User: The target is a type II toxin-antitoxin system RelE/ParE family toxin from Cytophagales, possibly just one domain of it.

Target sequence: MTDIYFSQEAEQQLEEIVNYLSENWSEQVKINFLALLADKLQLIVQMPEMYRRSEKREGLRECVLNRQTVLYYKTTPDSIEVVALLSARRGPDE

Starting nanobody, numbered sequentially along the chain: QVQLVESGGGLVQAGGSLRLSCAASGRTFSIRTMGWFRQAPGKEREFVAAISIRVGMTYYADSVKGRFTISRDNAKNTVYLQMNSLKPEDTAVYYCAAADELLFRFSVSSMDYWGQGTQVTVSS

Folding the sequences together gives this model.
Amino acid sequence: MTDIYFSQEAEQQLEEIVNYLSENWSEQVKINFLALLADKLQLIVQMPEMYRRSEKREGLRECVLNRQTVLYYKTTPDSIEVVALLSARRGPDE
Amino acid sequence: QVQLVESGGGLVQAGGSLRLSCAASGRTFSIRTMGWFRQAPGKEREFVAAISIRVGMTYYADSVKGRFTISRDNAKNTVYLQMNSLKPEDTAVYYCAAADELLFRFSVSSMDYWGQGTQVTVSS
């Protein structure tokens, strides 16, 4: 049975995203995001290697959650670690 | 050095409701996940519901979805389990549990702290 957990950095990033959504959008937008995250994590547990390896972050795989957020994780035989939740935009200045 | 104390158990008729409380004390700032497990006579302890303390993500066993609701009061270091539409098969000792990690999968072995349990009995 494969364990899945968040690194301290990933937990902090998730907390920041959730707070941003709640404060700047709505509770429903936050709820929708958390549901999307849960769905993607379930897929990763079922098929840890389904998402591509990251070219930019060696040793990690990347799962696009939505237009704004990419989830980075790594796998070992016994576990899955969510390493980061980062902006999908590498974005030019506005 | 975390202590968990459950309350709110009791006897209730089928179709009724109960609300369980679990208060955490001690070094509570390390807690990232709190939740509920239950153990019926002759069965293994099984997951019921959990909530992430900082993020507010909730998780439910399939057998209780739509009937049970977990919530938190971070100011009091307390989580609640509202149990509605109770059935005789919900009869069990309910245990509060907590972990120092943000968890996505919930098993007895993944939890770091346990309460002593509170009995819930649902009569037909």

Reply: All structures and binding outcomes here are computed by a model, and none is measured.

User: The first trial changes L to I at position 102, in the nanobody's CDR3. Is it worth pursuing for binding?

Reply: No, it is predicted to bind worse. Isoleucine moves the side chain's branch closer to the backbone, but neither design is placed reliably on the target, so contacts cannot explain the loss. The starting design remains the incumbent.

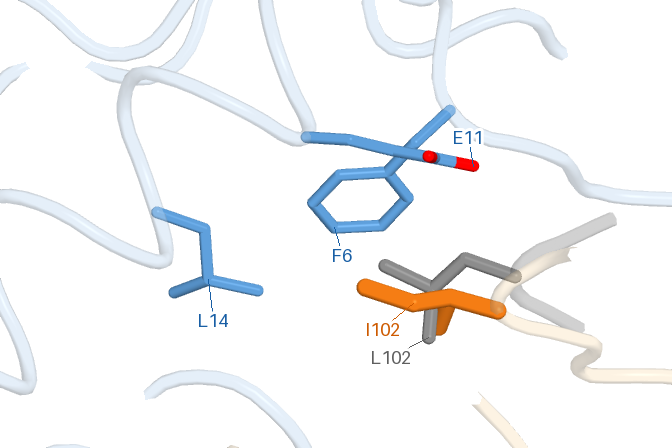
L to I at position 102, with the old side chain in gray, the new one in orange and target residues F6, E11 and L14 in blue. In every panel, a dashed line is a polar contact in that particular model; some don't hold up in repeat predictions, and the text doesn't count them.

User: Would V to I at position 55, in CDR2, be a gain or a loss?

Reply: Neither, by prediction. The side chain grows by one carbon, and the nanobody's placement stays uncertain. Valine is kept.

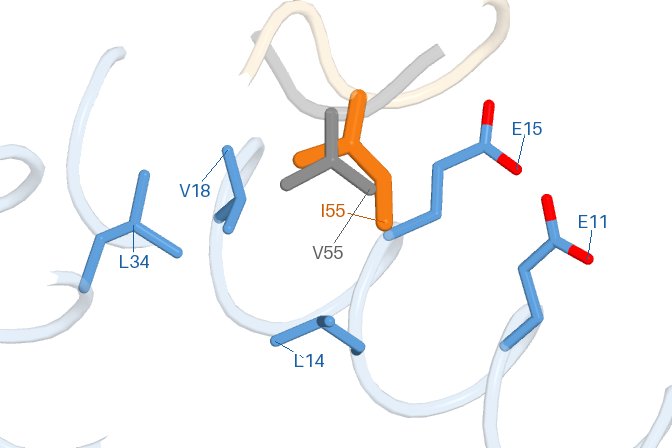
V to I at position 55, with target residues L14, E15, V18 and L34.

User: Does F to L at position 104, in CDR3, make it a weaker binder?

Reply: Yes, the model rates it weaker. An aromatic ring gives way to a smaller aliphatic group, but without a trustworthy complex, no particular contact can be blamed. Phenylalanine stays.

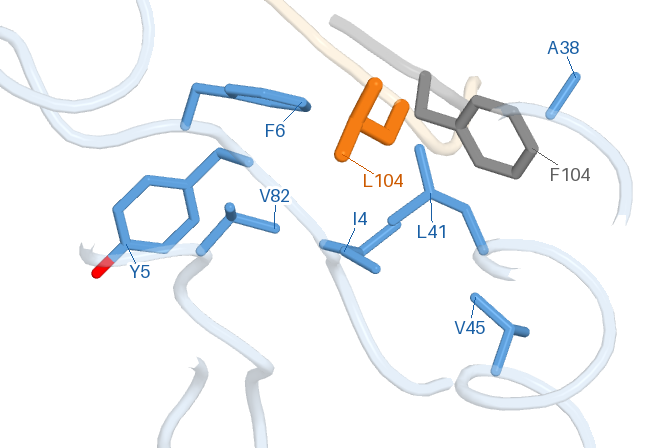
F to L at position 104, with target residues I4, F6, A38 and L41.

User: What consequence does L to M at position 102 have?

Reply: Predicted binding becomes much stronger, and the nanobody now docks convincingly. M102 forms a backbone-to-backbone hydrogen bond with the target's strand residue F6, and packs against F6 and the helix residues E11 and L14. A flexible, unbranched side chain may fit between strand and helix better than branched leucine or isoleucine. This design becomes the incumbent.

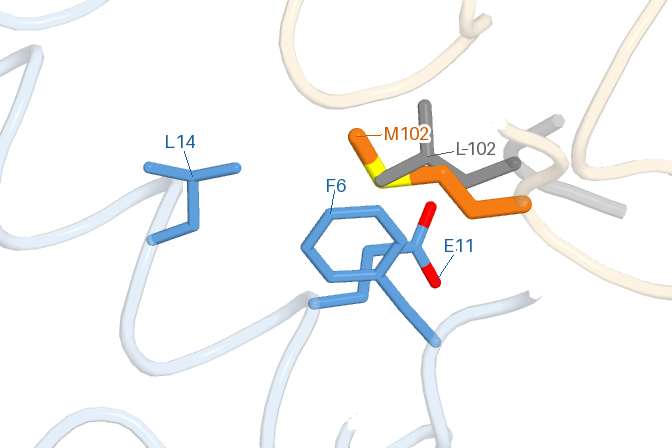
L to M at position 102, with target residues F6, E11 and L14.

User: Suppose F to V at position 104 were introduced. What would happen?

Reply: Probably little change in predicted binding. F104 has a backbone hydrogen bond with the target's I4 and packs against I4, A38, L41 and Q42. Valine keeps the bond and the I4 and L41 contacts, trading A38 and Q42 for F6, while the nanobody's M57 reaches the target's L37. The new contacts may offset the lost ones. The incumbent keeps F104.

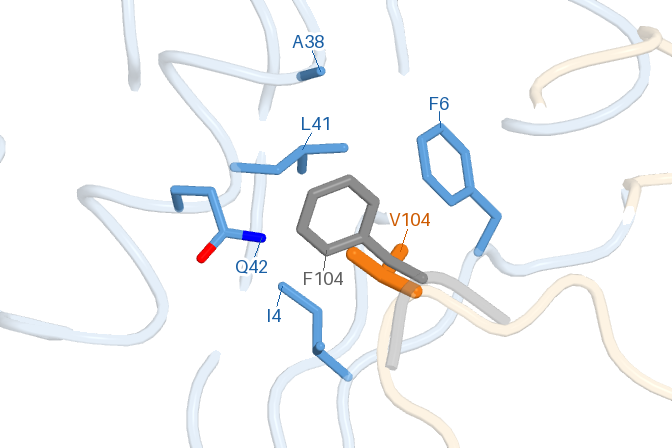
F to V at position 104, with target residues I4, F6, A38, L41 and Q42.

User: Is R to G at position 32, in CDR1, worth pursuing?

Reply: No, computed binding is worse. R32 lies against the target's E11 and forms a salt bridge with it, whereas glycine hardly reaches it. The nanobody's R54 picks up a salt bridge to E11, but apparently cannot replace both the charge pairing and the packing. R32 stays.

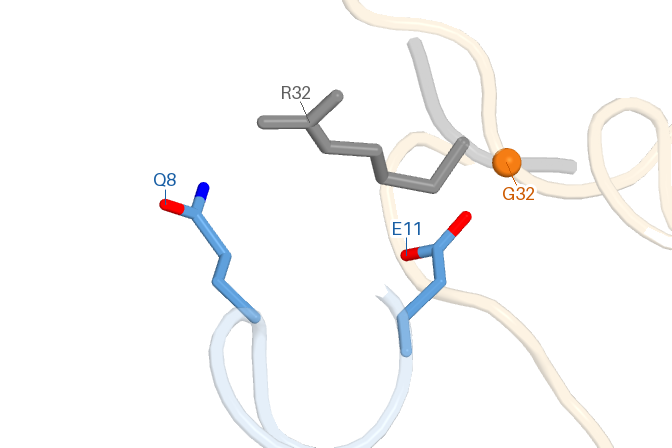
R to G at position 32, with target residues Q8 and E11.

User: Would V to L at position 55 be a gain or a loss?

Reply: A predicted loss. Both side chains rest on L14 and E15 of the target's helix, so the contacts do not explain it. Valine and isoleucine both branch next to the backbone, and that shape may suit this spot better than leucine's. The change is dropped.

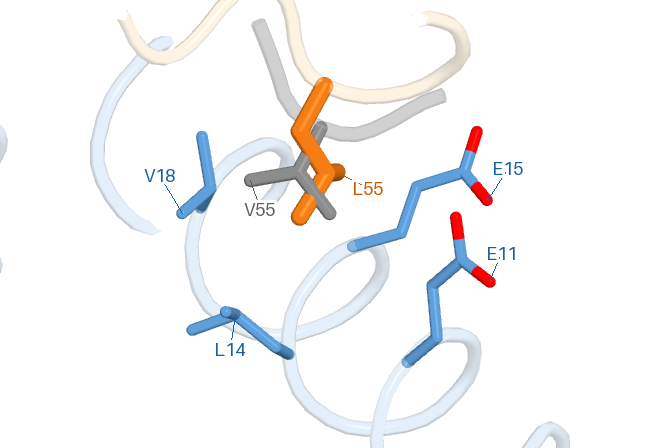
V to L at position 55, with target residues E11, L14, E15 and V18.

User: Does V to N at position 55 weaken binding?

Reply: Yes, it is predicted to be far weaker. Where valine packs against the target's L14 and E15, asparagine leaves the whole complex without a reliable arrangement. A polar amide is probably a poor partner for the nonpolar surface around L14. V55 remains.

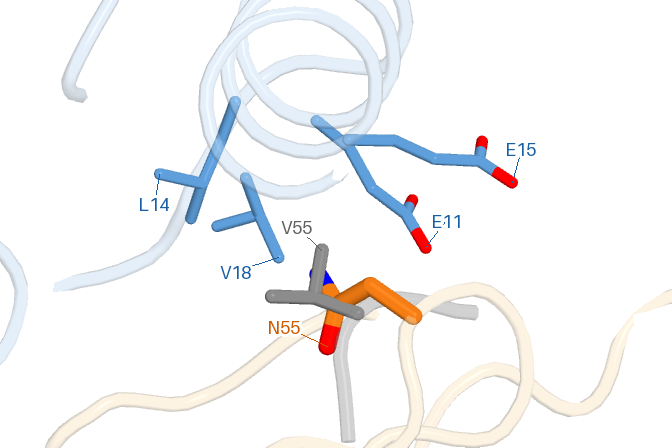
V to N at position 55, with target residues E11, L14, E15 and V18.

User: What does E to I at position 101, in CDR3, do to binding?

Reply: It becomes much stronger in the prediction. Both residues pack against Y5 on the target's strand, but isoleucine offers the ring a hydrocarbon surface and avoids the cost of partly burying a charge, which plausibly explains the gain. The nanobody's M57 also gains contact with the target's L37. The new incumbent carries I101 and M102.

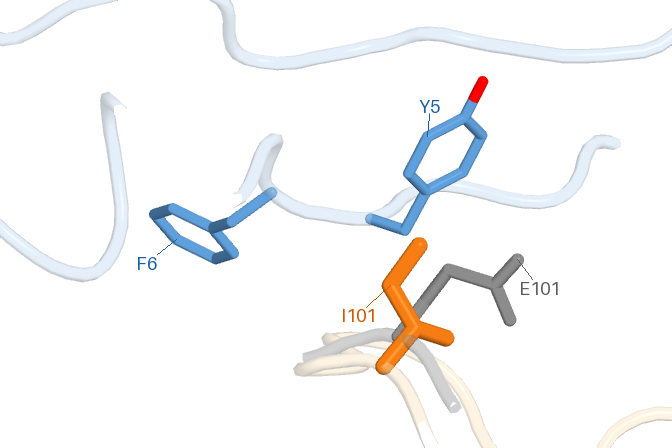
E to I at position 101, with target residues Y5 and F6.

User: Suppose V to I at position 55 were introduced into this incumbent. What would happen?

Reply: Little change is expected. Isoleucine keeps the target's L14 and E15 and touches L34 in place of V18, while the nanobody's M57 loses L37. Nonpolar contacts seem to be rearranged with no net benefit, so valine stays.

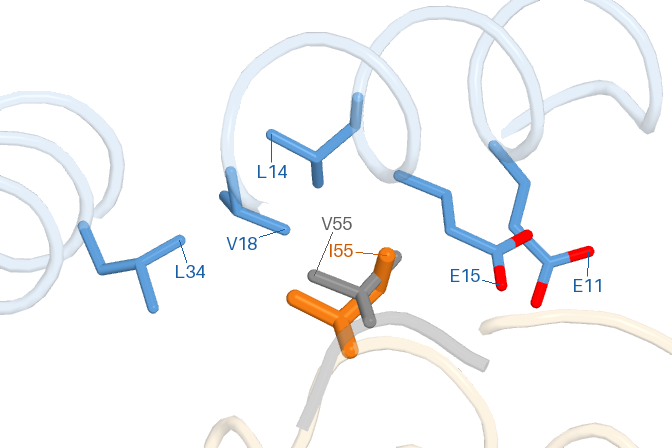
V to I at position 55, with target residues L14, E15, V18 and L34.

User: Is L to V at position 103, in CDR3, worth pursuing?

Reply: No, the modelled binding is worse. L103 only grazes the target's I4 and Y5. Valine packs against Y5, but the nanobody's R105 loses its contacts with the target's M1 and I4. Branching beside the backbone may shift this stretch of the loop unfavorably. L103 is retained.

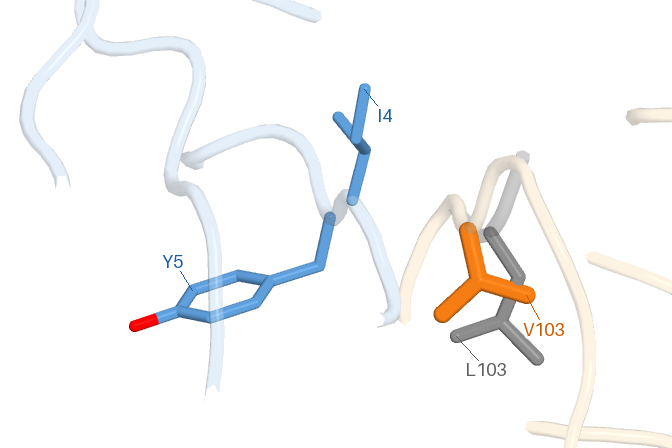
L to V at position 103, with target residues I4 and Y5.

User: Would M to F at position 102 be a gain or a loss?

Reply: A loss, the model predicts. Phenylalanine keeps the backbone bond to the target's F6 and the packing on F6, E11 and L14. The nanobody even adds contacts, from L103 to the target's Y5 and through hydrogen bonds from S107 and S110 to the target's D3. These do not account for a loss, though a rigid ring may fit less comfortably than methionine. M102 stays.

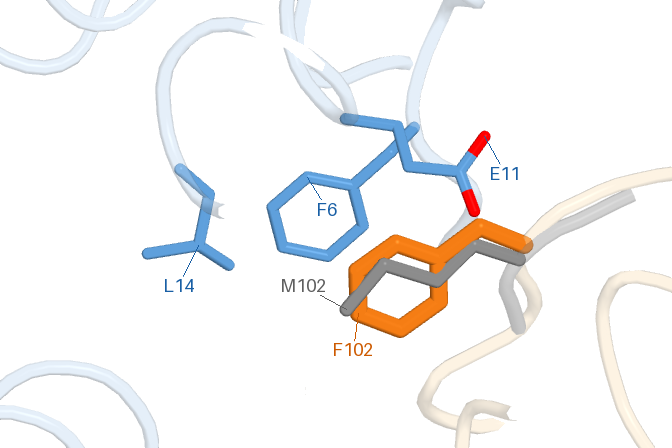
M to F at position 102, with target residues F6, E11 and L14.

User: Does L to E at position 103 make it a weaker binder?

Reply: Yes, weaker by prediction. Like leucine, glutamate only brushes the target's I4 and Y5, so the contacts reveal little. A negative charge beside these largely nonpolar residues, with no salt bridge to compensate, may be the cost. The incumbent stands.

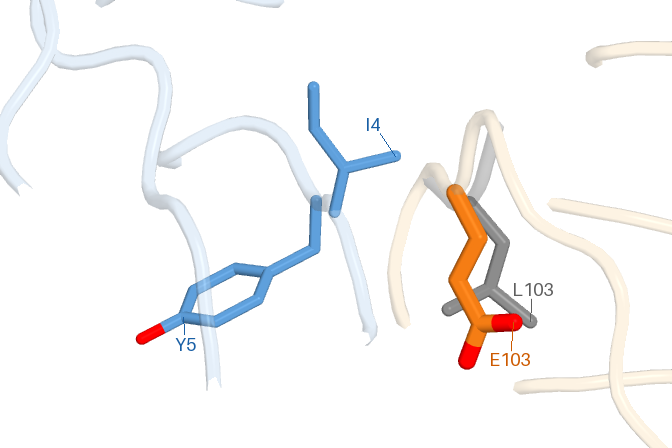
L to E at position 103, with target residues I4 and Y5.

User: What consequence does L to M at position 103 have?

Reply: Essentially none for predicted binding. Methionine packs against the target's Y5, which leucine only skims, yet brings no advantage. Since valine and glutamate both lose, this position seems to prefer a longer nonpolar side chain. Leucine stays.

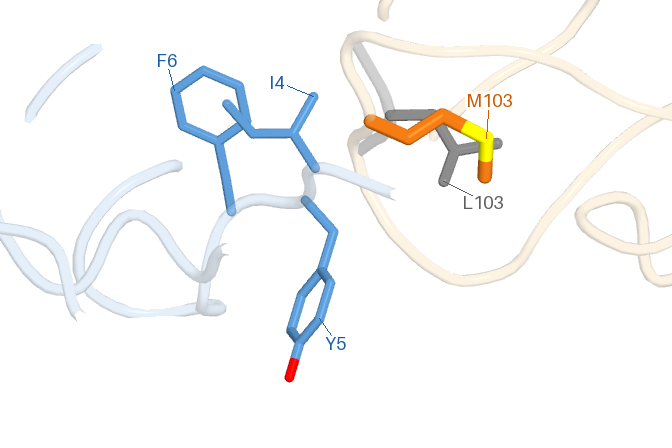
L to M at position 103, with target residues I4, Y5 and F6.

User: Suppose R to S at position 105, in CDR3, were introduced. What would happen?

Reply: Binding would likely improve, according to the model. R105 lies against the target's M1, I4 and V45 without forming a salt bridge. Serine gives up that packing and hydrogen bonds to the backbone of I4 through both its own backbone and its hydroxyl. A small polar residue may let CDR3 pair more closely with the strand. S105 joins I101 and M102 in the incumbent.

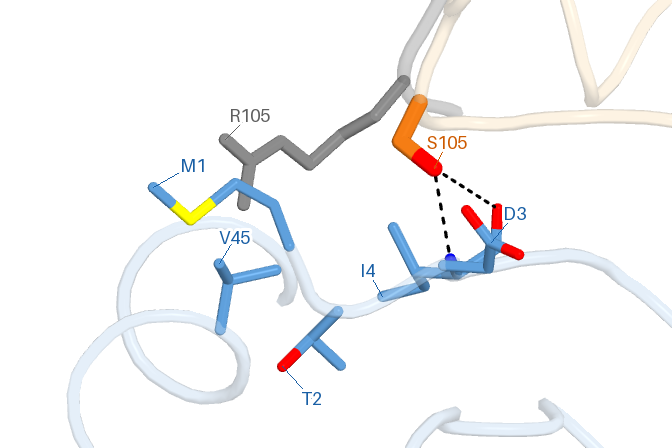
R to S at position 105, with target residues M1, D3, I4 and V45.

User: With S105 in place, is V to I at position 55 worth pursuing?

Reply: Not for binding, which is predicted to stay about the same. Isoleucine adds the target's L34 to the L14 and E15 contacts. The nanobody's R54 also gains a salt bridge with the target's E15, and I101 reaches the target's F6. More contacts evidently need not mean a better design, and valine is kept.

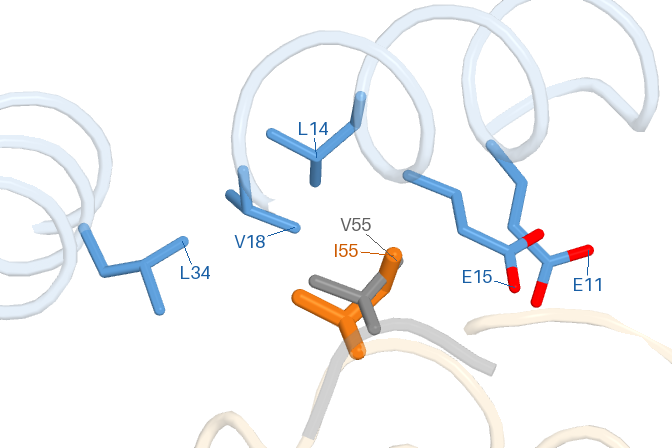
V to I at position 55, with target residues L14, E15, V18 and L34.

User: Would M to L at position 57, in CDR2, be a gain or a loss?

Reply: Neither, in the prediction. Leucine keeps methionine's contacts with the target's helix residues L37 and A38, and adds L34. Elsewhere, the nanobody's L103 packs against the target's Y5 and S110 bonds to the target's D3, but S105 loses its hydrogen bonds to I4. These shifts may cancel out, and M57 stays.

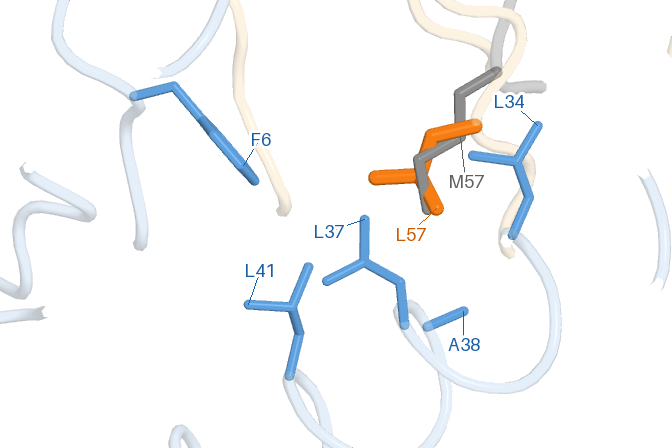
M to L at position 57, with target residues L34, L37 and A38.

User: Which design is best overall, and what does this target want from a binder?

Reply: The best carries L to M at position 102, E to I at position 101 and R to S at position 105. It has a confidently modelled interface and is predicted to bind far better than the start.

Its sequence is: QVQLVESGGGLVQAGGSLRLSCAASGRTFSIRTMGWFRQAPGKEREFVAAISIRVGMTYYADSVKGRFTISRDNAKNTVYLQMNSLKPEDTAVYYCAAADIMLFSFSVSSMDYWGQGTQVTVSS

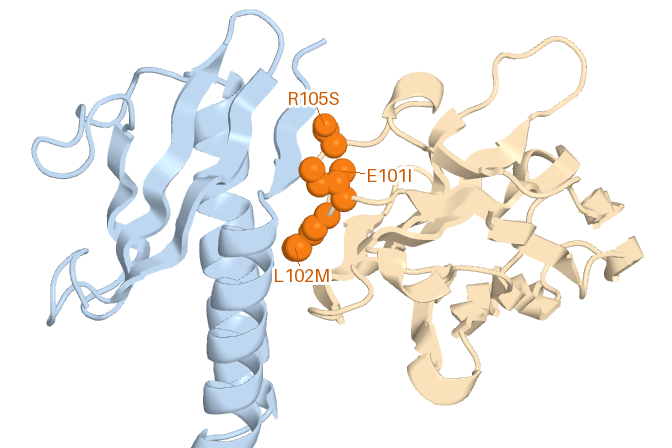
The whole final complex, with the target in pale blue, the nanobody in pale orange and the side chains that differ from the start as orange spheres.

The predictions favor a CDR3 that pairs its backbone with the target's strand at I4 and F6. On the nanobody, they favor nonpolar isoleucine at 101 against the target's Y5, flexible methionine at 102 among F6, E11 and L14, and small, hydrogen-bonding serine at 105 beside I4. Position 104 packs on the target's I4 and L41 and accepts phenylalanine or valine, although leucine loses in the starting design. At 103, leucine or methionine serves.

Against the target's helices, the predictions favor arginine at 32 to pair with E11, valine or isoleucine at 55 on L14 and E15, and methionine or leucine at 57 on L37 and A38. They disfavor glutamate at 101 or 103, valine at 103, branched or aromatic replacements at 102, arginine at 105, glycine at 32, and leucine or especially asparagine at 55.